# Substitution analysis of a minibinder against minor tail protein

The target was minor tail protein.

Target sequence: MADLAELPWFLCTGNYRGIVPDTLDVGIRPDQYRPWAEVTLTPHLVGDDNRIVTGEVERRLVGLTPPVTVLLLPTKARIETGVLRLPRLNAPAGETDPPTQGEIDEQQAAEGVPLIANDDGDTLELGTTRLAWRVEFGPMTILGTSYRFAGFYFLSPTVTGYDPDDPEWVPPAVDLTTVGRFVPAP

Starting binder sequence: MKEEEKELILEILKEIEDRIDDVEEYADIILKQLEEGNDVVLGNPELNEPIIFDVEDIRERLRKR

Computed backbone of the complex, before any changes:
């Protein structure tokens, strides 16, 4: 039954190797850094004016009998060696040594965090609301120094034509470093 | 609301309490849904094993206590 909640989804990505605070020495290329941070992505429902409707996403699946309600958890993610992904148990935090090619390849192959997409109410009974994500960064370690980055909200992308049984289906990607951001209306 | 049902829900949520900002609020939401006859699926796509709160399963577990 739980495995029947085949909601449309997207891949949330981010490459932070090019993000260097102005106070760092410019003698090191950005792709040689290993930025590390905890990231939390918290789902919310917003109205047409981007006002928060609920703090928790609690919505019924469309068309099920007996009724089933989905209650979403916050997603814990991590920036590891500059790449946003689901966390590894023993990932190294912010090193100054350049990563090897093997480390780069592994991180790029594991890039992305799967998150639930909007589908205009085809799967969840959303009414006039839309799914949005609050992004919060823990301290970002760059060259052994911790920096704070401001959090933000973004709208979950709309996915149309999702077919969970289609082996050729590819989730859309949303890059957190370039996504349209907003602050909720009061 | 039924305190016994809420205590069971809280016990189950303790396994993931580090992922929930307000465990009591989640438990209240789940309890309300179960009282309305709605099963609850707790999770998101990156979870391979979502937590299911099935109305009949919860009632059966309480009868055995």

All structures and effects described here were computed, and none was confirmed by experiment.

## 1. p.Asp39Val

The binder substitution p.Asp39Val was predicted to destabilize the complex severely, so the starting design remained the baseline. Asp39, in the binder's strand, had formed backbone hydrogen bonds with target Pro67 and Thr69, whereas the variant could not be placed reliably. Valine retains the same backbone groups, so those bonds alone did not explain the loss.

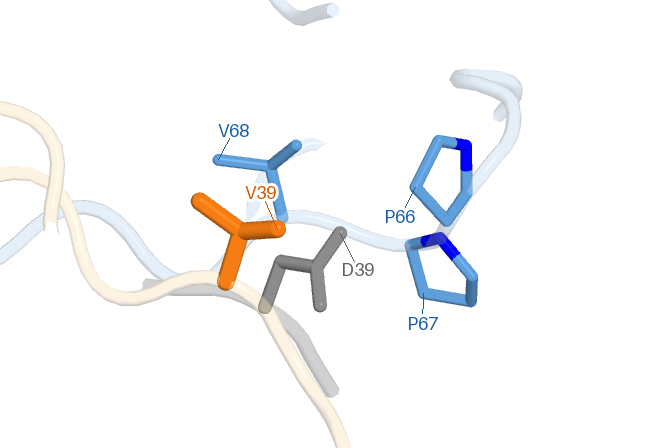
Binder p.Asp39Val, with the old side chain in gray, the new one in orange, and target Pro66, Pro67 and Val68 in blue. Throughout, dashed lines are the polar contacts of just the one model drawn; only those that persist from model to model count as bonds in the text.

## 2. p.Glu15Lys

Predicted affinity decreased with p.Glu15Lys, and it was not retained. Neither side chain at this position in the binder's first helix made a lasting target contact. The binder nevertheless shifted: its Ile16 left target Leu73, and its Tyr26 moved from target Glu56 to Leu73. Any effect of the charge reversal was probably indirect.

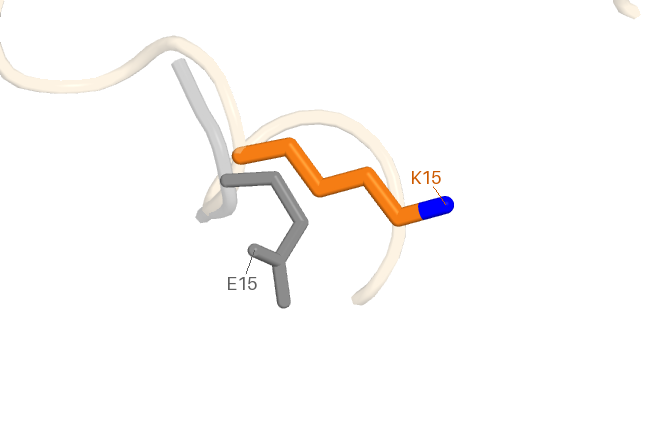
Binder p.Glu15Lys, with the old binder overlaid on the new pose and no target residue near enough to draw.

## 3. p.Arg19Ile and p.Val41Arg

Combining p.Arg19Ile with p.Val41Arg had a strongly negative predicted effect, and the baseline stood. Binder loop residue Arg19 had hydrogen-bonded to the backbone of target Pro74, while strand residue Val41 had touched target Ala2 and paired with the backbone of Thr69 and Leu71. No dependable binding mode remained. A charge may have suited the largely nonpolar surroundings of Val41 poorly, but this step did not separate the substitutions.

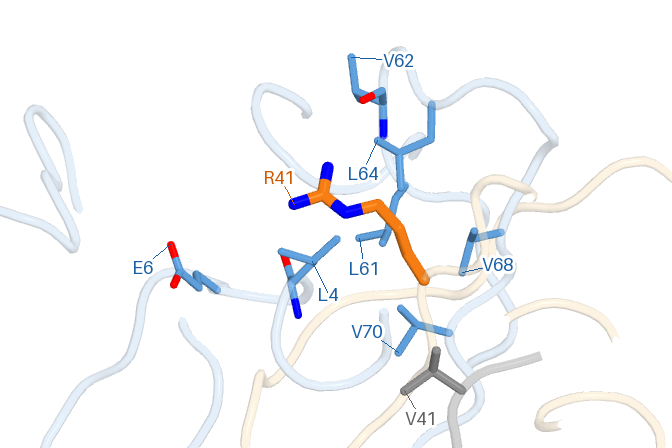
Binder p.Val41Arg overlaid on the earlier pose, near target Leu4, Glu6, Val68 and Val70.

## 4. p.Asp39Leu

With p.Asp39Leu, predicted affinity decreased sharply, and the variant was discarded. The binder's placement became uncertain, leaving no reliable counterpart to its pairing with target Pro67 and Thr69. Leucine lacks valine's branch beside the backbone, so such branching was unlikely to be the shared cause.

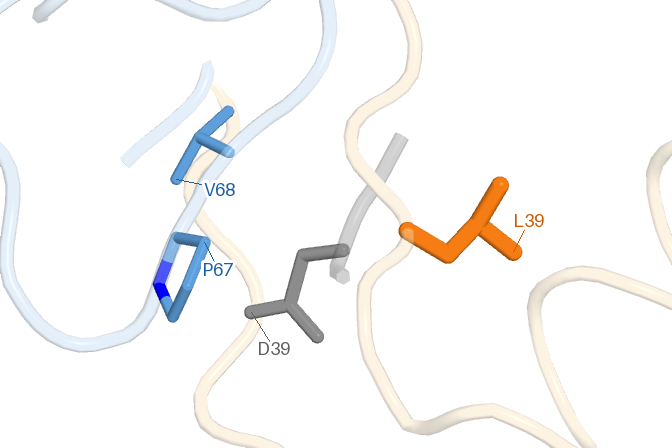
Binder p.Asp39Leu overlaid on the earlier pose, beside target Pro67 and Val68.

## 5. p.Asp39Ile

The substitution p.Asp39Ile was predicted to destabilize the complex greatly and was dropped. The backbone pairing with target Pro67 and Thr69 again gave way to an unresolved arrangement. Isoleucine generally favors strands, but that preference was apparently insufficient in this sequence background.

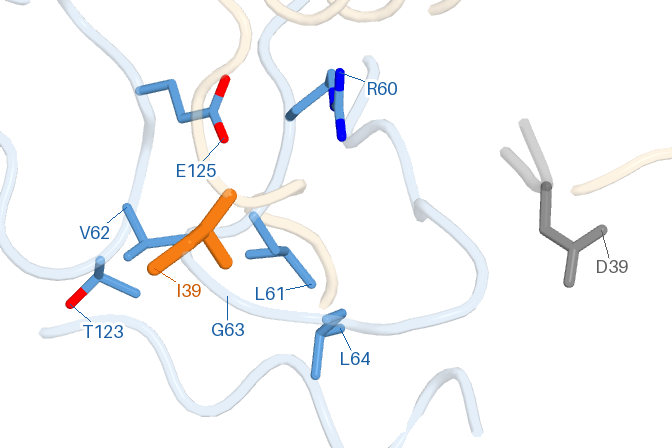
Binder p.Asp39Ile overlaid on the earlier pose, with target Arg60 through Leu64, Thr123 and Glu125.

## 6. p.Tyr26Trp

The predicted effect of p.Tyr26Trp was negative, so tyrosine stayed in the binder's second helix. Tyr26 had rested against target Glu56 and Leu71 and hydrogen-bonded to the backbone of Leu72. Tryptophan contacted target Leu71, Leu73 and Pro74 without making that bond. Its larger nonpolar surface seemingly did not compensate for the interactions lost.

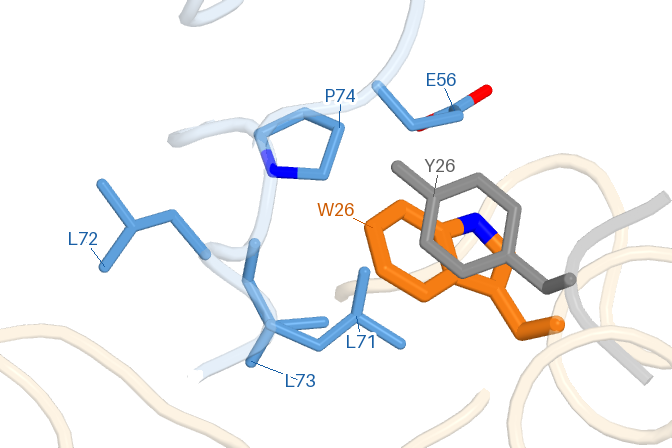
Binder p.Tyr26Trp with target Glu56 and Leu71 through Pro74.

## 7. p.Arg19Trp, p.Asp21Glu, p.Asp39Met and p.Pro50Ile

Together, p.Arg19Trp, p.Asp21Glu, p.Asp39Met and p.Pro50Ile decreased predicted affinity steeply, and none was kept. In the baseline, binder Arg19 and Asp39 had bonded to the target backbone, while loop residues Asp21 and Pro50 had only grazed target Arg134 and Ala2, respectively. The variant had no trustworthy placement. This resembled the earlier Asp39 replacements, although no single substitution could be blamed.

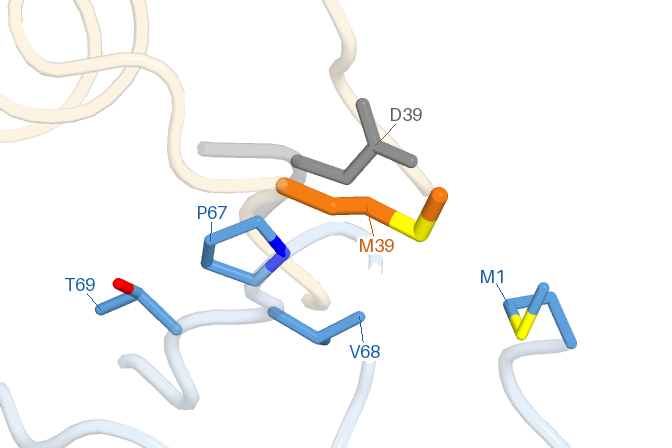
Binder p.Asp39Met overlaid on the earlier pose, with target Met1, Pro67, Val68 and Thr69.

## 8. p.Arg19Ile and p.Glu46Ala

The pair p.Arg19Ile and p.Glu46Ala was predicted to stabilize the complex and became the baseline. Binder Ile19 lay against target Pro74, replacing arginine's hydrogen bond with a nonpolar contact. In another binder loop, Glu46 had bonded to target Thr75 and touched Leu86, whereas Ala46 met Trp9, Pro114 and Leu115.

Nearby, binder Asn44 gained a hydrogen bond to the backbone of target Pro114, and binder Pro45 and Leu47 reached target Leu7 and Leu86, respectively. A better fit to these nonpolar surfaces may have outweighed losses elsewhere, including the bond from binder Tyr26 to target Leu72. Neither substitution was isolated, but the tolerance of Ile19 here pointed toward Arg41 as the liability in step 3.

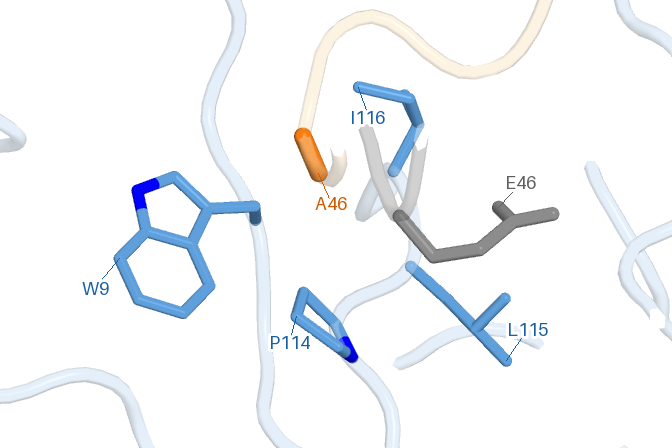
Binder p.Glu46Ala, with the old binder overlaid on the new pose, near target Trp9, Pro114, Leu115 and Ile116.

## 9. p.Val41Lys

Introducing p.Val41Lys had a large negative predicted effect, leaving the baseline unchanged. Binder Val41 had nestled against target Leu4 and Val68 while its backbone paired with Thr69 and Leu71. The lysine variant could not be positioned with confidence. As with arginine, a long charged side chain appeared ill suited to this hydrophobic site.

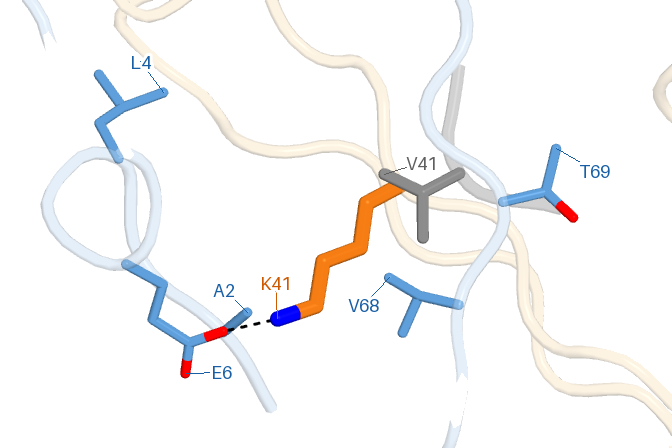
Binder p.Val41Lys with target Ala2, Leu4, Glu6, Val68 and Thr69.

## 10. p.Gly43Asn

Predicted affinity decreased greatly with p.Gly43Asn, and glycine was kept. Gly43, just beyond the binder's strand, had formed backbone hydrogen bonds with target Leu71 and Leu73. Asn43 instead touched target Leu7, the binder shifted, and its Asn44 lost the bond to target Pro114. The close backbone approach probably depended on glycine's small size or conformational freedom.

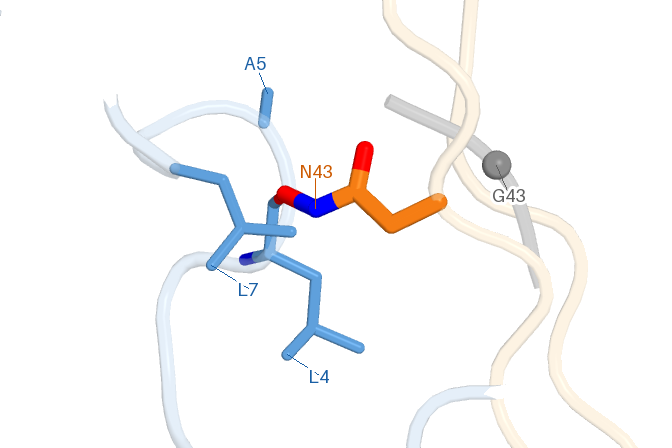
Binder p.Gly43Asn, with the old binder overlaid on the new pose, near target Leu4, Ala5 and Leu7.

## 11. p.Asn44Ala

The loop substitution p.Asn44Ala was predicted to destabilize the complex strongly and was rejected. Binder Asn44 had hydrogen-bonded to target Thr75 and the backbone of Pro114, whereas alanine offered only nonpolar contact with Leu73. Binder Ile29 and Gln33 also lost interactions with target Glu58. New nonpolar contacts appeared elsewhere, but they seemingly could not replace the anchoring provided by the amide.

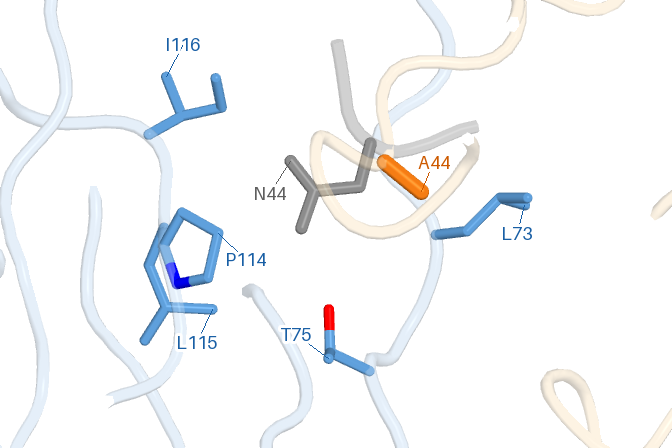
Binder p.Asn44Ala with target Leu73, Thr75, Pro114, Leu115 and Ile116.

## 12. p.Gln33Asn

With p.Gln33Asn, predicted affinity increased, and the variant became the baseline. The shorter amide in the binder's second helix preserved glutamine's hydrogen bonds to target Glu58 and Thr69. The gains lay elsewhere: binder Tyr26 hydrogen-bonded to target Glu56, binder Ile29 regained target Leu71, and binder Glu36 formed a salt bridge with target Arg60. Shortening the side chain may have let the helix settle more favorably.

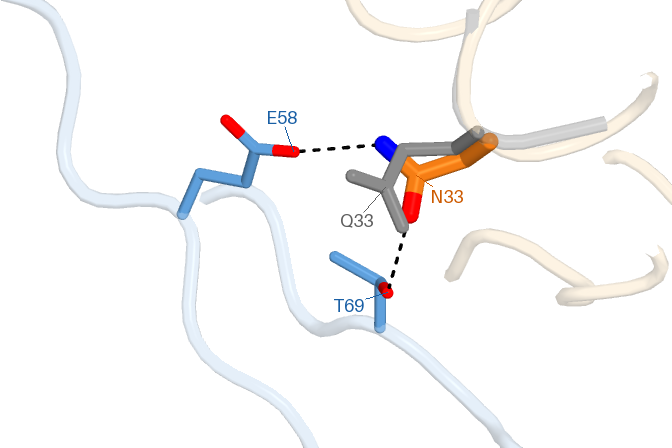
Binder p.Gln33Asn with target Glu58 and Thr69.

## 13. p.Ala46Phe

For p.Ala46Phe the predicted effect was negative, and alanine was retained. Phe46 kept alanine's contacts with target Trp9 and Pro114 but not Leu115. In the same binder loop, Asn44 lost its bond to target Pro114, and Pro45 left target Leu7. The ring was possibly too bulky for the loop to stay seated on this hydrophobic patch.

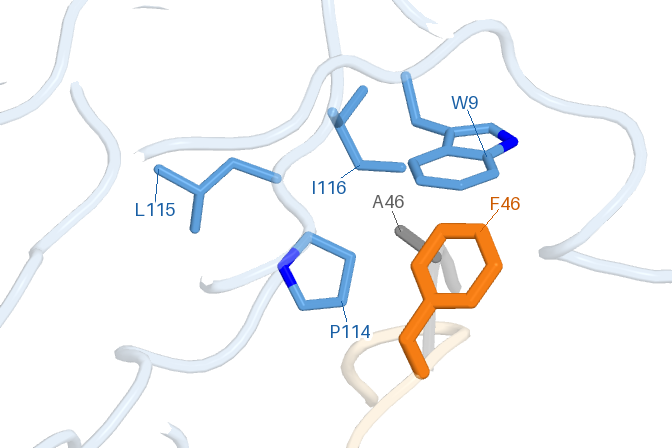
Binder p.Ala46Phe with target Trp9, Pro114, Leu115 and Ile116.

## 14. p.Glu15Lys, p.Asp21Pro, p.Asp39Leu and p.Asn48Pro

The combination of p.Glu15Lys, p.Asp21Pro, p.Asp39Leu and p.Asn48Pro was predicted to stabilize the complex, and all four entered the baseline. Binder Asp21 had lacked a persistent partner, whereas Pro21 lay against target Pro74, Thr75 and Lys76. Binder Leu39 maintained the backbone pairing and added nonpolar contacts with target Pro66 and Val68. Binder positions 15 and 48 made no lasting contact before or after, and Tyr26 lost its bond to target Glu56.

Both Lys15 and Leu39 had been unfavorable alone in the starting design, so their effects probably depended on context. The prolines may have stiffened their loops, or earlier substitutions may have secured the binding mode, but individual contributions were not resolved.

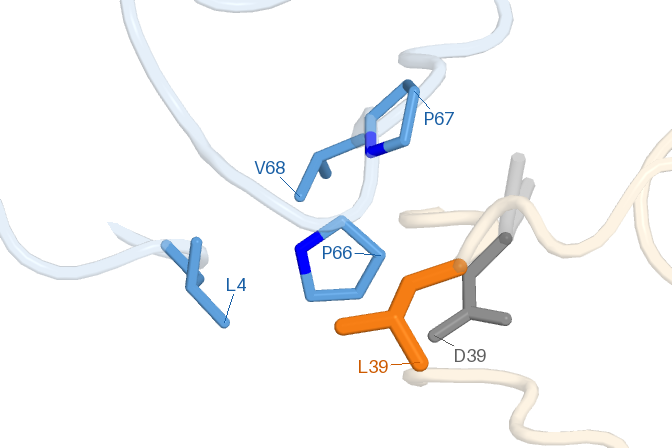
Binder p.Asp39Leu with target Leu4, Pro66, Pro67 and Val68.

## 15. p.Asn33Arg

Predicted affinity decreased with p.Asn33Arg, which was not adopted. Arg33 formed a salt bridge with target Glu58 and still touched Thr69, but lacked asparagine's hydrogen bond to that threonine. Binder Asn38 bonded to target Thr69 instead, and binder Ile29 lost contact with target Glu58. A compact amide bridging both partners apparently suited the site better than a long, complementary charge.

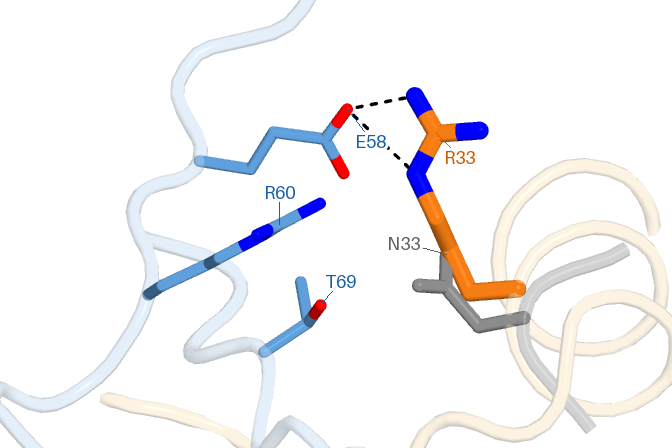
Binder p.Asn33Arg with target Glu58, Arg60 and Thr69.

## Final design and target preferences

The best design came from step 14, with a predicted affinity far above that of the start. It carried p.Glu15Lys, p.Arg19Ile, p.Asp21Pro, p.Gln33Asn, p.Asp39Leu, p.Glu46Ala and p.Asn48Pro.

Final binder sequence: MKEEEKELILEILKKIEDIIPDVEEYADIILKNLEEGNLVVLGNPALPEPIIFDVEDIRERLRKR

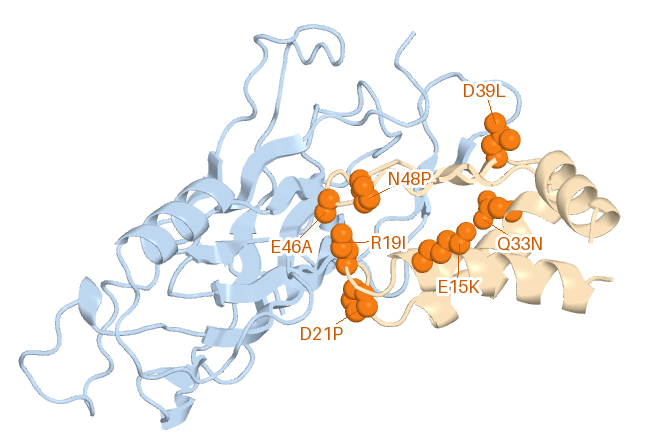
The final complex, with the target in pale blue, the binder in pale orange, and side chains differing from the start as orange spheres.

The predictions favored a binder strand whose positions 39 and 41 paired with the backbone of target Pro67, Thr69 and Leu71. Hydrophobic side chains surrounded this pairing: binder Val41 met target Leu4 and Val68, while binder Ile20, Tyr26, Ile30, Val40 and Leu42 covered target Leu71 and Leu73. Short amides were preferred at the polar sites, with binder Asn33 bridging target Glu58 and Thr69, and binder Asn44 bonding to target Thr75.

The favored loops carried nonpolar residues, although these substitutions were accepted only in combinations. In the final model, binder Ile19 and Pro21 engaged the target segment from Pro74 to Lys76. Binder Pro45 occupied the patch around target Trp9 and Pro114, and binder Ala46 touched target Leu86.

The predictions disfavored a long positive side chain at binder position 41 or 33, larger rings at 26 or 46, asparagine in place of Gly43, and removal of the Asn44 amide. Hydrophobic replacements for Asp39 were poorly tolerated in the starting design, and leucine was accepted there only alongside other changes.